# Editing a minibinder against ribosomal protein bS6

The target is small ribosomal subunit protein bS6 from unclassified Candidatus Omnitrophota.

Target sequence: MENYEGLFIIKPDIKEEDAKGVLKVITEALVKNGGAVKKEDIWGKRQLAYPVKKFKEGFYYKLEFTASTSSIAKLEETYRLNADILRTMITRR

Starting binder: GEEEALKEVVNTVKENSENLDEFKENPTYFVFTLELIALGMIEELEEQIEEGEEEESEEELKQKIKDLKKVRKSLQKILRDDPKEVLKFLQ

Folding the sequences together gives this model.
């Protein structure tokens, strides 16, 4: 088990309650793959300095977590396939 | 080359950001922002190639895309190793 940091940008055009649902999907996928949440940091809606998939805003979510190194690729693919998650960046700490 | 592409990405952040102090206080956010902008530039160039109506040659556009992909890899390395290194680009 290693320490990781994940940065997520979520579509801005969904309601706040639906955005919380996306955050839950993110953490549930992590736990299902044997990981554990350490800290959540909700940065909220922010203007993007450059449009991402034609969106000028995004909902930023930062997650500190533990996971096996072998599960990271699976997690990244899971998040990439989620239409509500515009961007995922996972970095080992 | 990669250095010129990186300068373009950094300049885009400086020109379109309202508060550079936030980047100084959060290097991880700065690296993430730069990587995201590089991706956006790649997507725009790919769209220009697909449309085929650009002044620049397709080969020039493909070279710019190649350089930007190198920039993204370098930023990912900085994020992985030591995000604070990105602050050099604000100088």
């Amino acid at each position: 088990m290693e320490n990781y940091e994940g940065l997520f940008i979520i579509k801005p055009d969904i309601k706040e309650e639906d955005a919380k649902g996306v955050l839950k999907v993110i953490t549930e996928a992590l736990v299902k793959n044997g990981g554990a949440v350490k800290k959540e940091d909700i940065w909220g809606k922010r203007q993007l300095a450059y449009p991402v998939k034609k969106f000028k805003e995004g909902f930023y979510y930062k997650l500190e977590f533990t996971a096996s190194t072998s599960s990271i690729a699976k997690l990244e693919e899971t998040y990439r396939l989620n239409a509500d998650i515009l961007r995922t960046m996972i970095t080992r700490r | 080359g990669e250095e010129e592409a990186l300068k373009e990405v950094v300049n885009t952040v400086k020109e379109n950001s309202e508060n550079l102090d936030e980047f100084k206080e959060n290097p991880t956010y700065f690296v993430f922002t730069l990587e995201l902008i590089a991706l956006g530039m790649i997507e725009e160039l790919e769209e220009q190639i697909e449309e085929g109506e650009e002044e620049e040659s397709e080969e020039e556009l493909k070279q710019k895309i190649k350089d930007l992909k190198k920039v993204r890899k370098s930023l990912q390395k900085i994020l992985r190793d030591d995000p604070k290194e990105v602050l050099k680009f604000l100088q």

Every structure and every change in binding described here is computed, not measured.

## N26->E

What happens to predicted binding if we make N26->E in the starting binder, our first incumbent?

Result: It is roughly unchanged, so the incumbent stays. In a binder loop, N26 only grazes target W43, while glutamate forms a salt bridge with target R46. A charge pair must compete with water, which may leave little net gain.

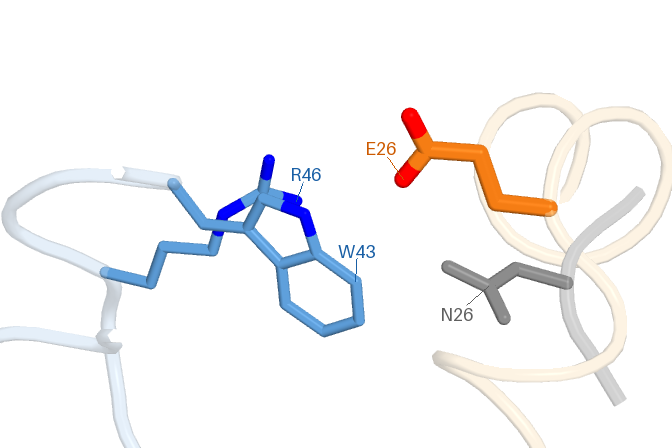
N26->E, with the old side chain in gray, the new one in orange, and target W43 and R46 in blue. These views use one predicted model apiece and draw its polar contacts as dashes; the text follows the consensus of the predictions, so the two can differ.

## F32->K

Where does F32->K stand relative to the incumbent?

Result: Behind it in predicted binding. From binder helix 3, F32 rests against target L7, I9, Y60, R87 and M89, a largely hydrophobic stretch of sheet. The lysine design cannot be placed reliably, but trading an aromatic ring for a charge probably suits this surface poorly.

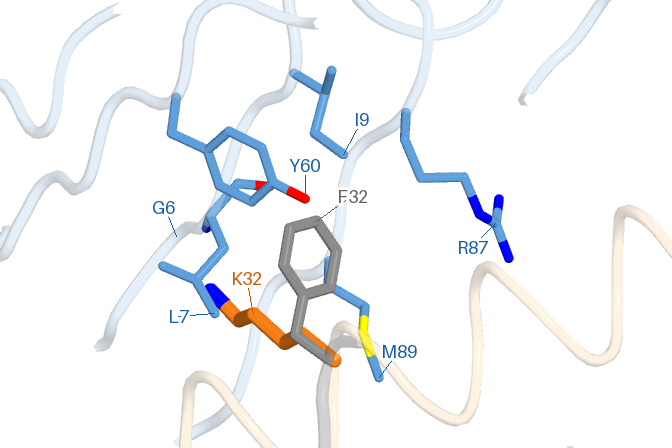
F32->K, laid onto the incumbent's pose, with target L7, I9, Y60, R87 and M89.

## E44->R + L79->K

Would dropping E44->R + L79->K from the panel mean missing a better binder?

Result: No, it is predicted to bind about the same. On binder helix 3, arginine gives up E44's hydrogen bond to target Y50. On helix 4, L79 touches target M89 and T91, whereas lysine keeps T91 and hydrogen-bonds to it. Binder L36 also loses target V52. These changes may be minor or may cancel.

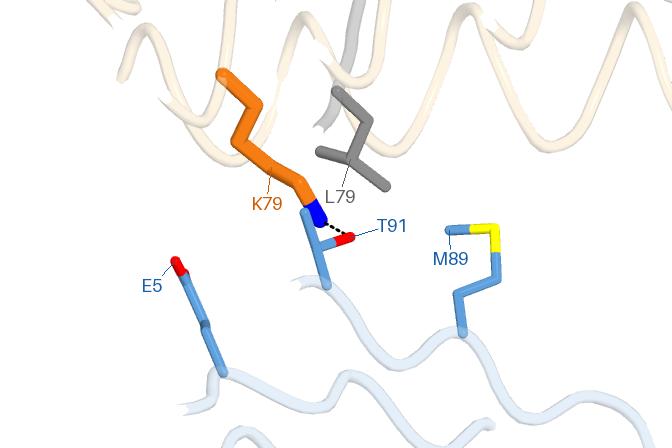
L79->K with target E5, M89 and T91.

## L39->A

Can L39->A out-bind the incumbent?

Result: No, the prediction is a tie. Shortening this helix 3 side chain removes most of its contact with target R87, while binder R80 picks up target T91. In this design, leucine's extra bulk appears dispensable.

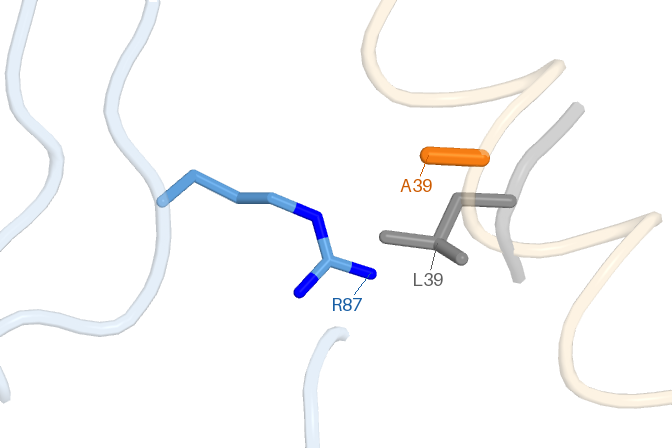
L39->A beside target R87.

## E18->D

What happens to binding if we go with E18->D?

Result: Very little, by the prediction. Neither residue makes lasting contact with the target from this binder loop. Keeping the charge while shortening the side chain presumably changes little that the target can feel.

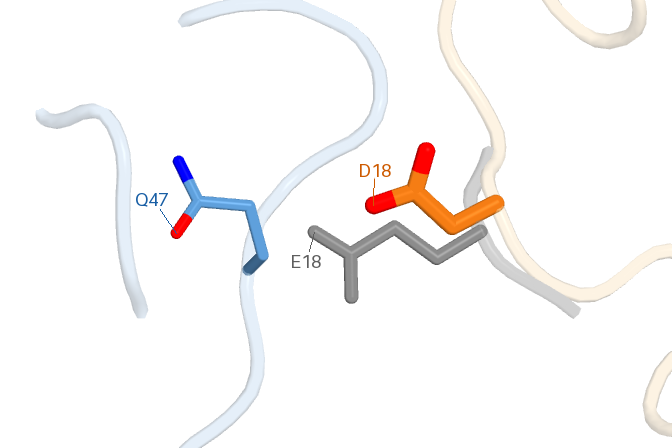
E18->D with target Q47.

## L36->K

How does L36->K compare with the incumbent?

Result: Its predicted binding is weaker. On binder helix 3, L36 lies against target I9, V52 and R87. The lysine design has no dependable modelled position, so we can only infer that a positive charge is unwelcome beside R87 and two hydrophobic side chains.

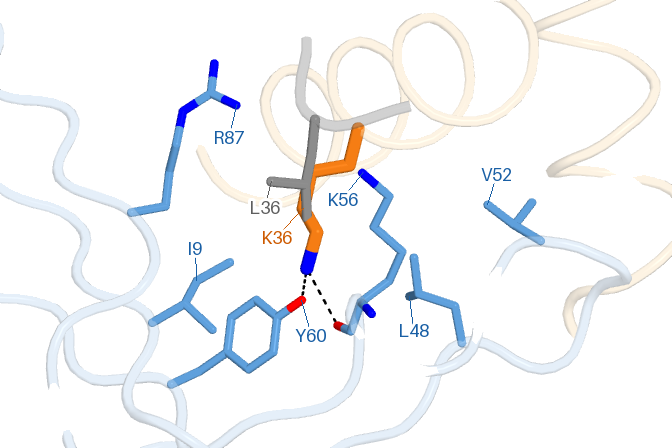
L36->K with target I9, L48, V52, K56, Y60 and R87.

## I37->Y

If we leave out I37->Y, do we miss a better binder?

Result: No, computed binding is about the same. I37, on binder helix 3, sits against target loop residues A49 and Y50. Tyrosine keeps A49 and hydrogen-bonds to its backbone, but no longer leans on Y50, which looks like an even trade.

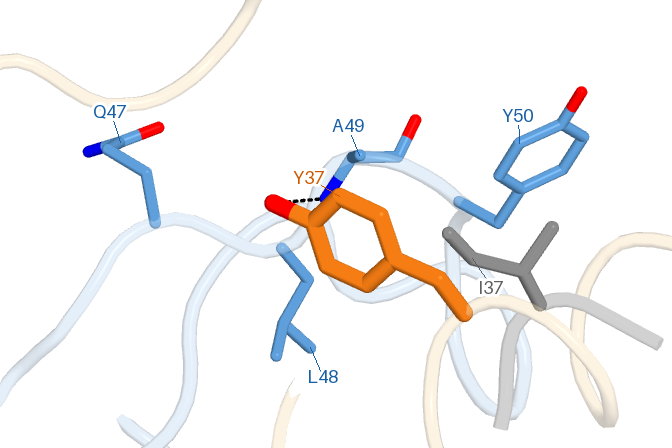
I37->Y with target Q47, L48, A49 and Y50.

## G40->L

Can G40->L beat the incumbent?

Result: No, they tie in predicted binding. G40, on binder helix 3, only skims target Y50 and P51. Leucine makes fuller contact with Y50, but binder L36 loses target V52, possibly offsetting the added hydrophobic surface.

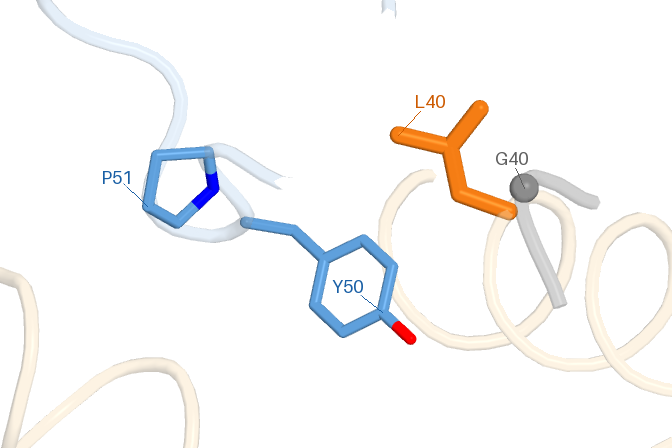
G40->L beside target Y50 and P51.

## T12->Y + N26->Y

What does T12->Y + N26->Y do to binding?

Result: The prediction hardly moves. On binder helix 1, Y12 meets target Y50, as threonine does. In the binder loop, Y26 loses asparagine's faint contact with target W43 and finds no regular partner. Neither ring engages a new target residue, and the starting binder remains the incumbent.

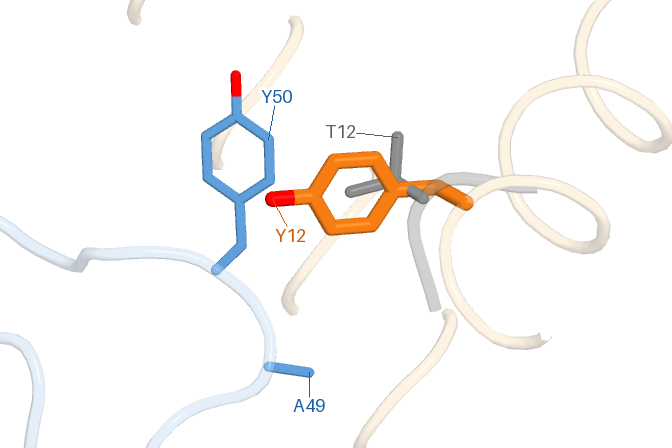
T12->Y with target A49 and Y50.

## L36->N

Where would you place L36->N relative to the incumbent?

Result: Far ahead in predicted binding, and it becomes the incumbent. On binder helix 3, asparagine gives up leucine's contacts with target I9 and V52, but stays against target R87 and hydrogen-bonds to it. Elsewhere, binder F32, L79 and R80 gain contacts with target F8, L7 and T91, respectively.

A small, neutral amide can accept a hydrogen bond from arginine, which neither leucine nor charged lysine can do with its side chain. That, perhaps with closer seating of the binder, may explain the gain.

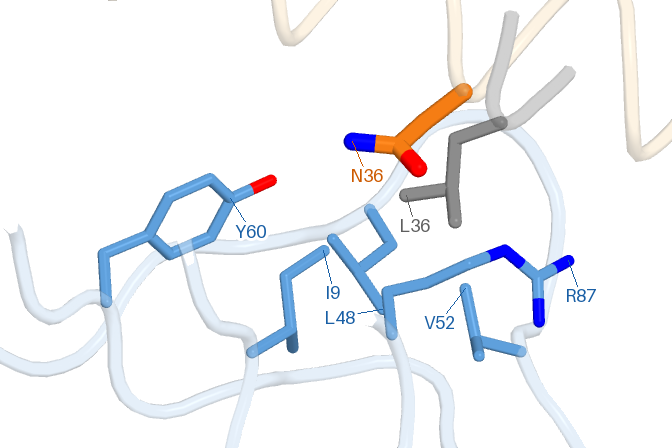
L36->N with target I9, L48, V52, Y60 and R87.

## F32->Y

Would dropping F32->Y from the panel mean missing a better binder?

Result: Yes, it is predicted to bind far better, and Y32 joins N36 in the incumbent. The helix 3 ring keeps target L7 and M89, exchanges target F8, I9, Y60 and R87 for E5 and W43, and hydrogen-bonds to E5. Tyrosine plausibly suits this site because it covers hydrophobic surface while offering a hydroxyl to the carboxylate.

The neighbors change too. Binder N36 gains a hydrogen bond to the backbone of target Y50, and binder N36 and L39 both reach target M89. Binder T28 and L79 lose target L7, and L79 also leaves M89. The gain may therefore reflect more than one hydrogen bond.

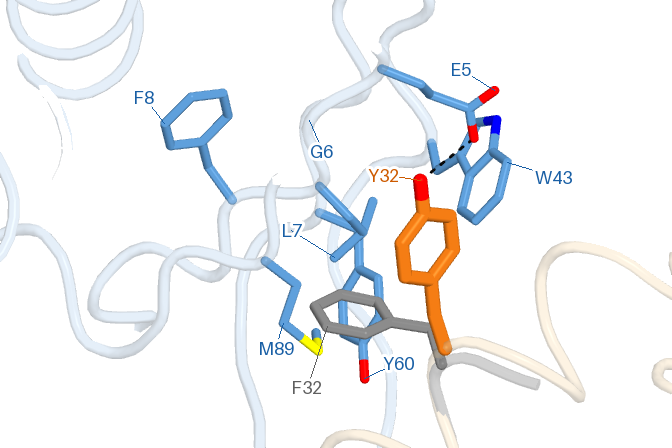
F32->Y with target E5, L7, F8, W43, Y60 and M89.

## L79->Y

Can L79->Y out-bind the incumbent?

Result: No, its predicted binding falls short. On binder helix 4, L79 touches target T91. Tyrosine instead meets target E5 and R93 and hydrogen-bonds to E5, while binder Y32 loses target W43. Since Y32 already uses E5, a second tyrosine may disturb its fit.

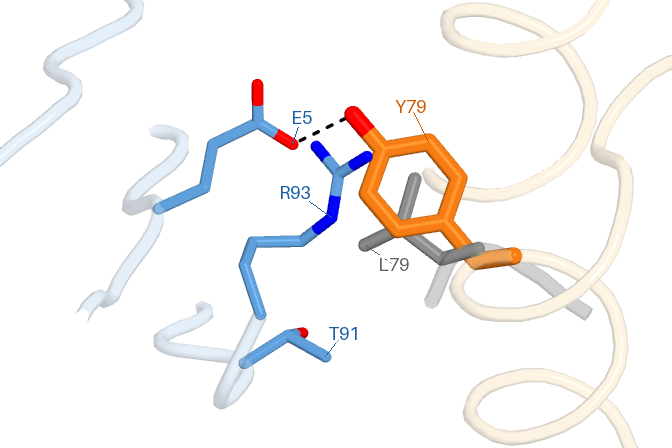
L79->Y with target E5, T91 and R93.

## V13->R

What happens to binding with V13->R?

Result: It is predicted to get much weaker. Valine and arginine alike only brush target A49 from binder helix 1. Binder N36 loses its hydrogen bond to the target Y50 backbone, although it gains contact with target R87 and binder I37 gains target A49. The direct contacts do not explain so large a loss; a long, charged side chain may upset how the binder's helices fit together.

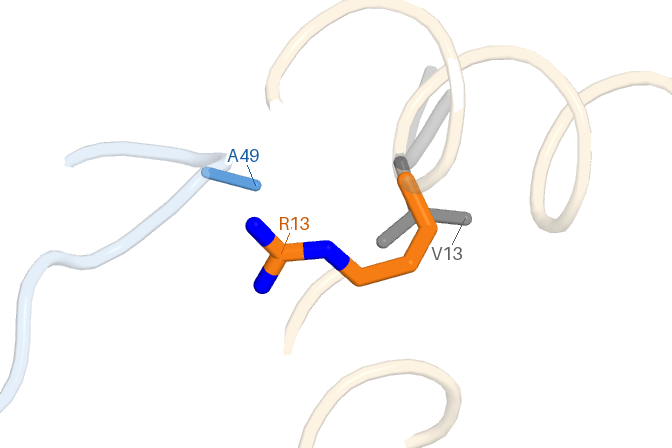
V13->R near target A49.

## T12->K + E35->M

Where does T12->K + E35->M stand against the incumbent?

Result: Level with it in computed binding. Lysine preserves threonine's contact with target Y50 from binder helix 1. On helix 3, E35 lies against target M89, whereas methionine scarcely reaches M89 and target T91. Binder N16 gains a hydrogen bond to the target A49 backbone, but the pair is not carried forward.

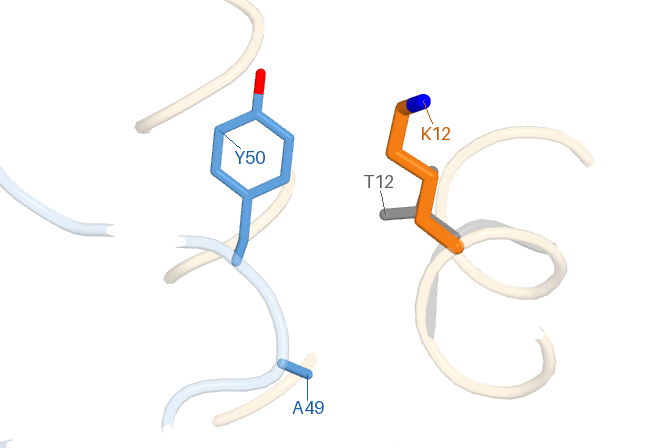
T12->K with target A49 and Y50.

## L39->G

Suppose we skip L39->G: do we miss a better binder?

Result: No, predicted binding declines sharply. Binder L39 now covers target R87 and M89, and glycine keeps only a trace of the R87 contact. New contacts from binder N36 to target R87 and binder E44 to target Y50 do not compensate.

Unlike the tolerated alanine, glycine tends to destabilize helices and may loosen helix 3. However, the alanine edit is made in the starting binder, where L39 has no M89 contact to lose, so the comparison is imperfect.

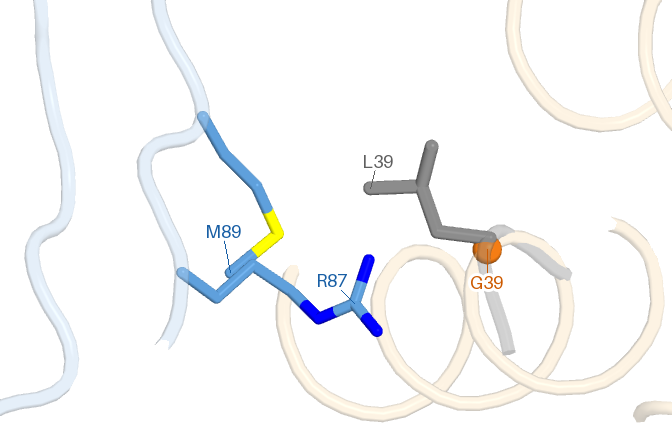
L39->G beside target R87 and M89.

## S17->I + I37->V

Can S17->I + I37->V out-bind the incumbent?

Result: Yes, it is predicted to, and both edits enter the incumbent. In a binder loop, S17 just grazes target A49, whereas isoleucine settles against target Q47 and A49. On helix 3, valine keeps I37's contact with target Y50 and adds A49. Binder V13 also gains A49, and the backbone of binder N16 hydrogen-bonds to Q47.

One side chain grows and the other shrinks, perhaps giving a snugger nonpolar fit around the target loop. Neither edit is tried alone, so we cannot divide the credit.

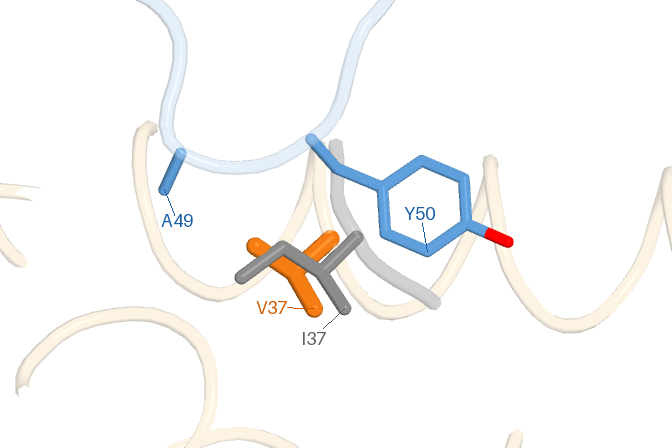
I37->V with target A49 and Y50.

## N26->H

What happens to binding if we go with N26->H?

Result: It weakens in the prediction. In the binder loop, histidine loses asparagine's light touch on target W43 without finding another partner, and binder L79 loses a contact with target E5. These small changes offer no clear explanation, especially as glutamate and tyrosine are tolerated here in earlier designs.

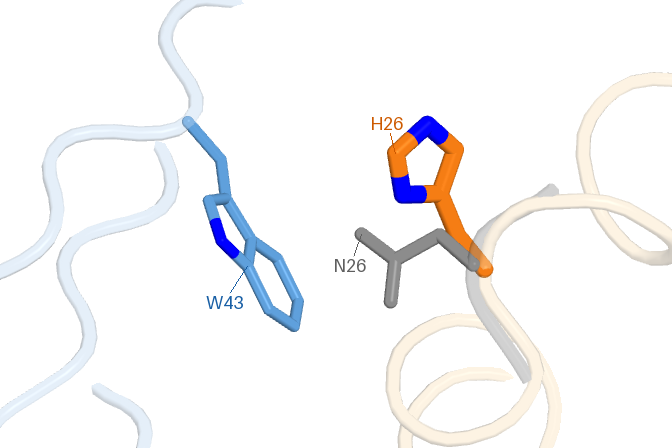
N26->H with target W43.

## L39->Y

How does L39->Y rank against the incumbent?

Result: Behind it in predicted binding. Of leucine's two target partners, this helix 3 tyrosine keeps R87 and loses M89. Binder E35 and N36 lose M89 too. The salt bridge to R87 passes from binder E43 to E35, and binder R72 brings a like charge near R87. The larger ring seems to rearrange this patch unfavorably.

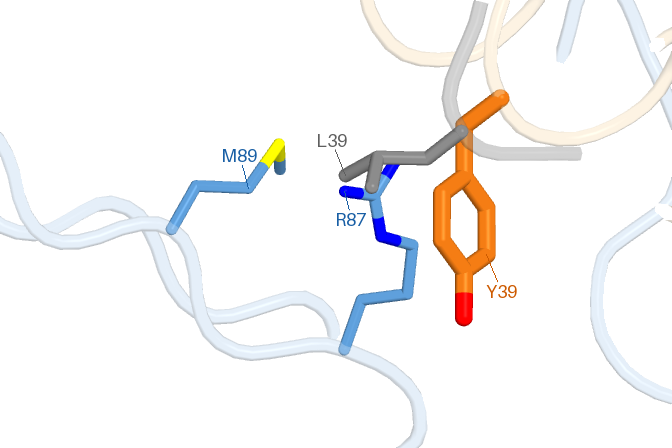
L39->Y beside target R87 and M89.

## M41->R

Would leaving out M41->R cost us a better binder?

Result: No, it is expected to bind about the same, and the incumbent stays. Both side chains lie against target Y50 from binder helix 3. Arginine's long stem can probably stand in for methionine, while its charge gains no evident partner.

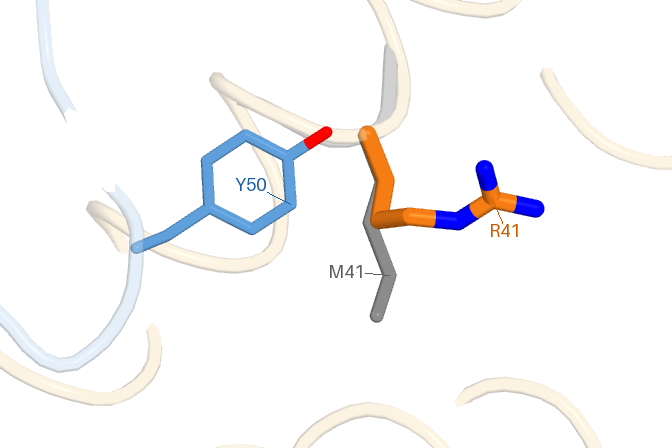
M41->R beside target Y50.

## S17->I + F32->Y + L36->N + I37->V

The best design overall carries these four edits. It has a confidently modelled interface and is predicted to bind far better than the start.

Final binder: GEEEALKEVVNTVKENIENLDEFKENPTYFVYTLENVALGMIEELEEQIEEGEEEESEEELKQKIKDLKKVRKSLQKILRDDPKEVLKFLQ

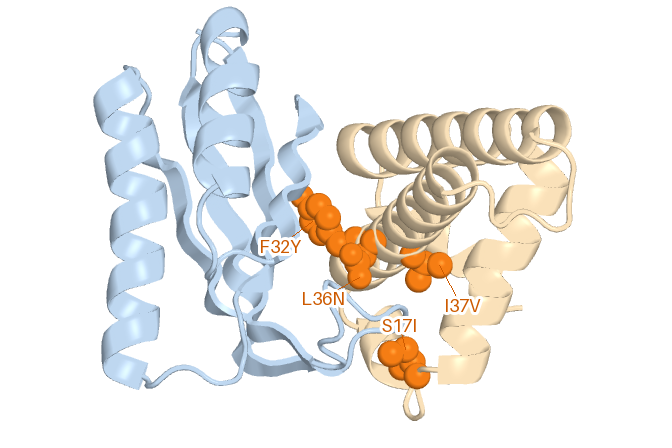
The whole final complex, with the target in pale blue, the binder in pale orange, and side chains that differ from the start as orange spheres.

## What does this target want from a binder?

The predictions favor a helix 3 that combines nonpolar coverage with well-placed, neutral hydrogen-bonding groups. Binder position 32 does best with tyrosine, covering target L7, W43 and M89 while bonding to target E5. Position 36 does best with asparagine, bonding to target R87 and the target Y50 backbone. With these in place, a medium-sized aliphatic side chain, leucine, suits position 39 against target R87 and M89.

Around target Q47, A49 and Y50, the predictions favor branched nonpolar side chains: binder I17 and V37 together, with V13 retained. Binder Y29 adds aromatic contact, and binder E22 and E43 pair with target R46 and R87, though no edit tests their contributions. Binder positions 12, 18, 40, 41 and 44 tolerate the edits tried.

The predictions argue against lysine at binder positions 32 and 36, arginine at 13, histidine at 26, glycine or tyrosine at 39, and tyrosine at 79 alongside Y32. An added salt bridge or hydrogen bond does not reliably improve predicted binding, so weigh each against the contacts it displaces.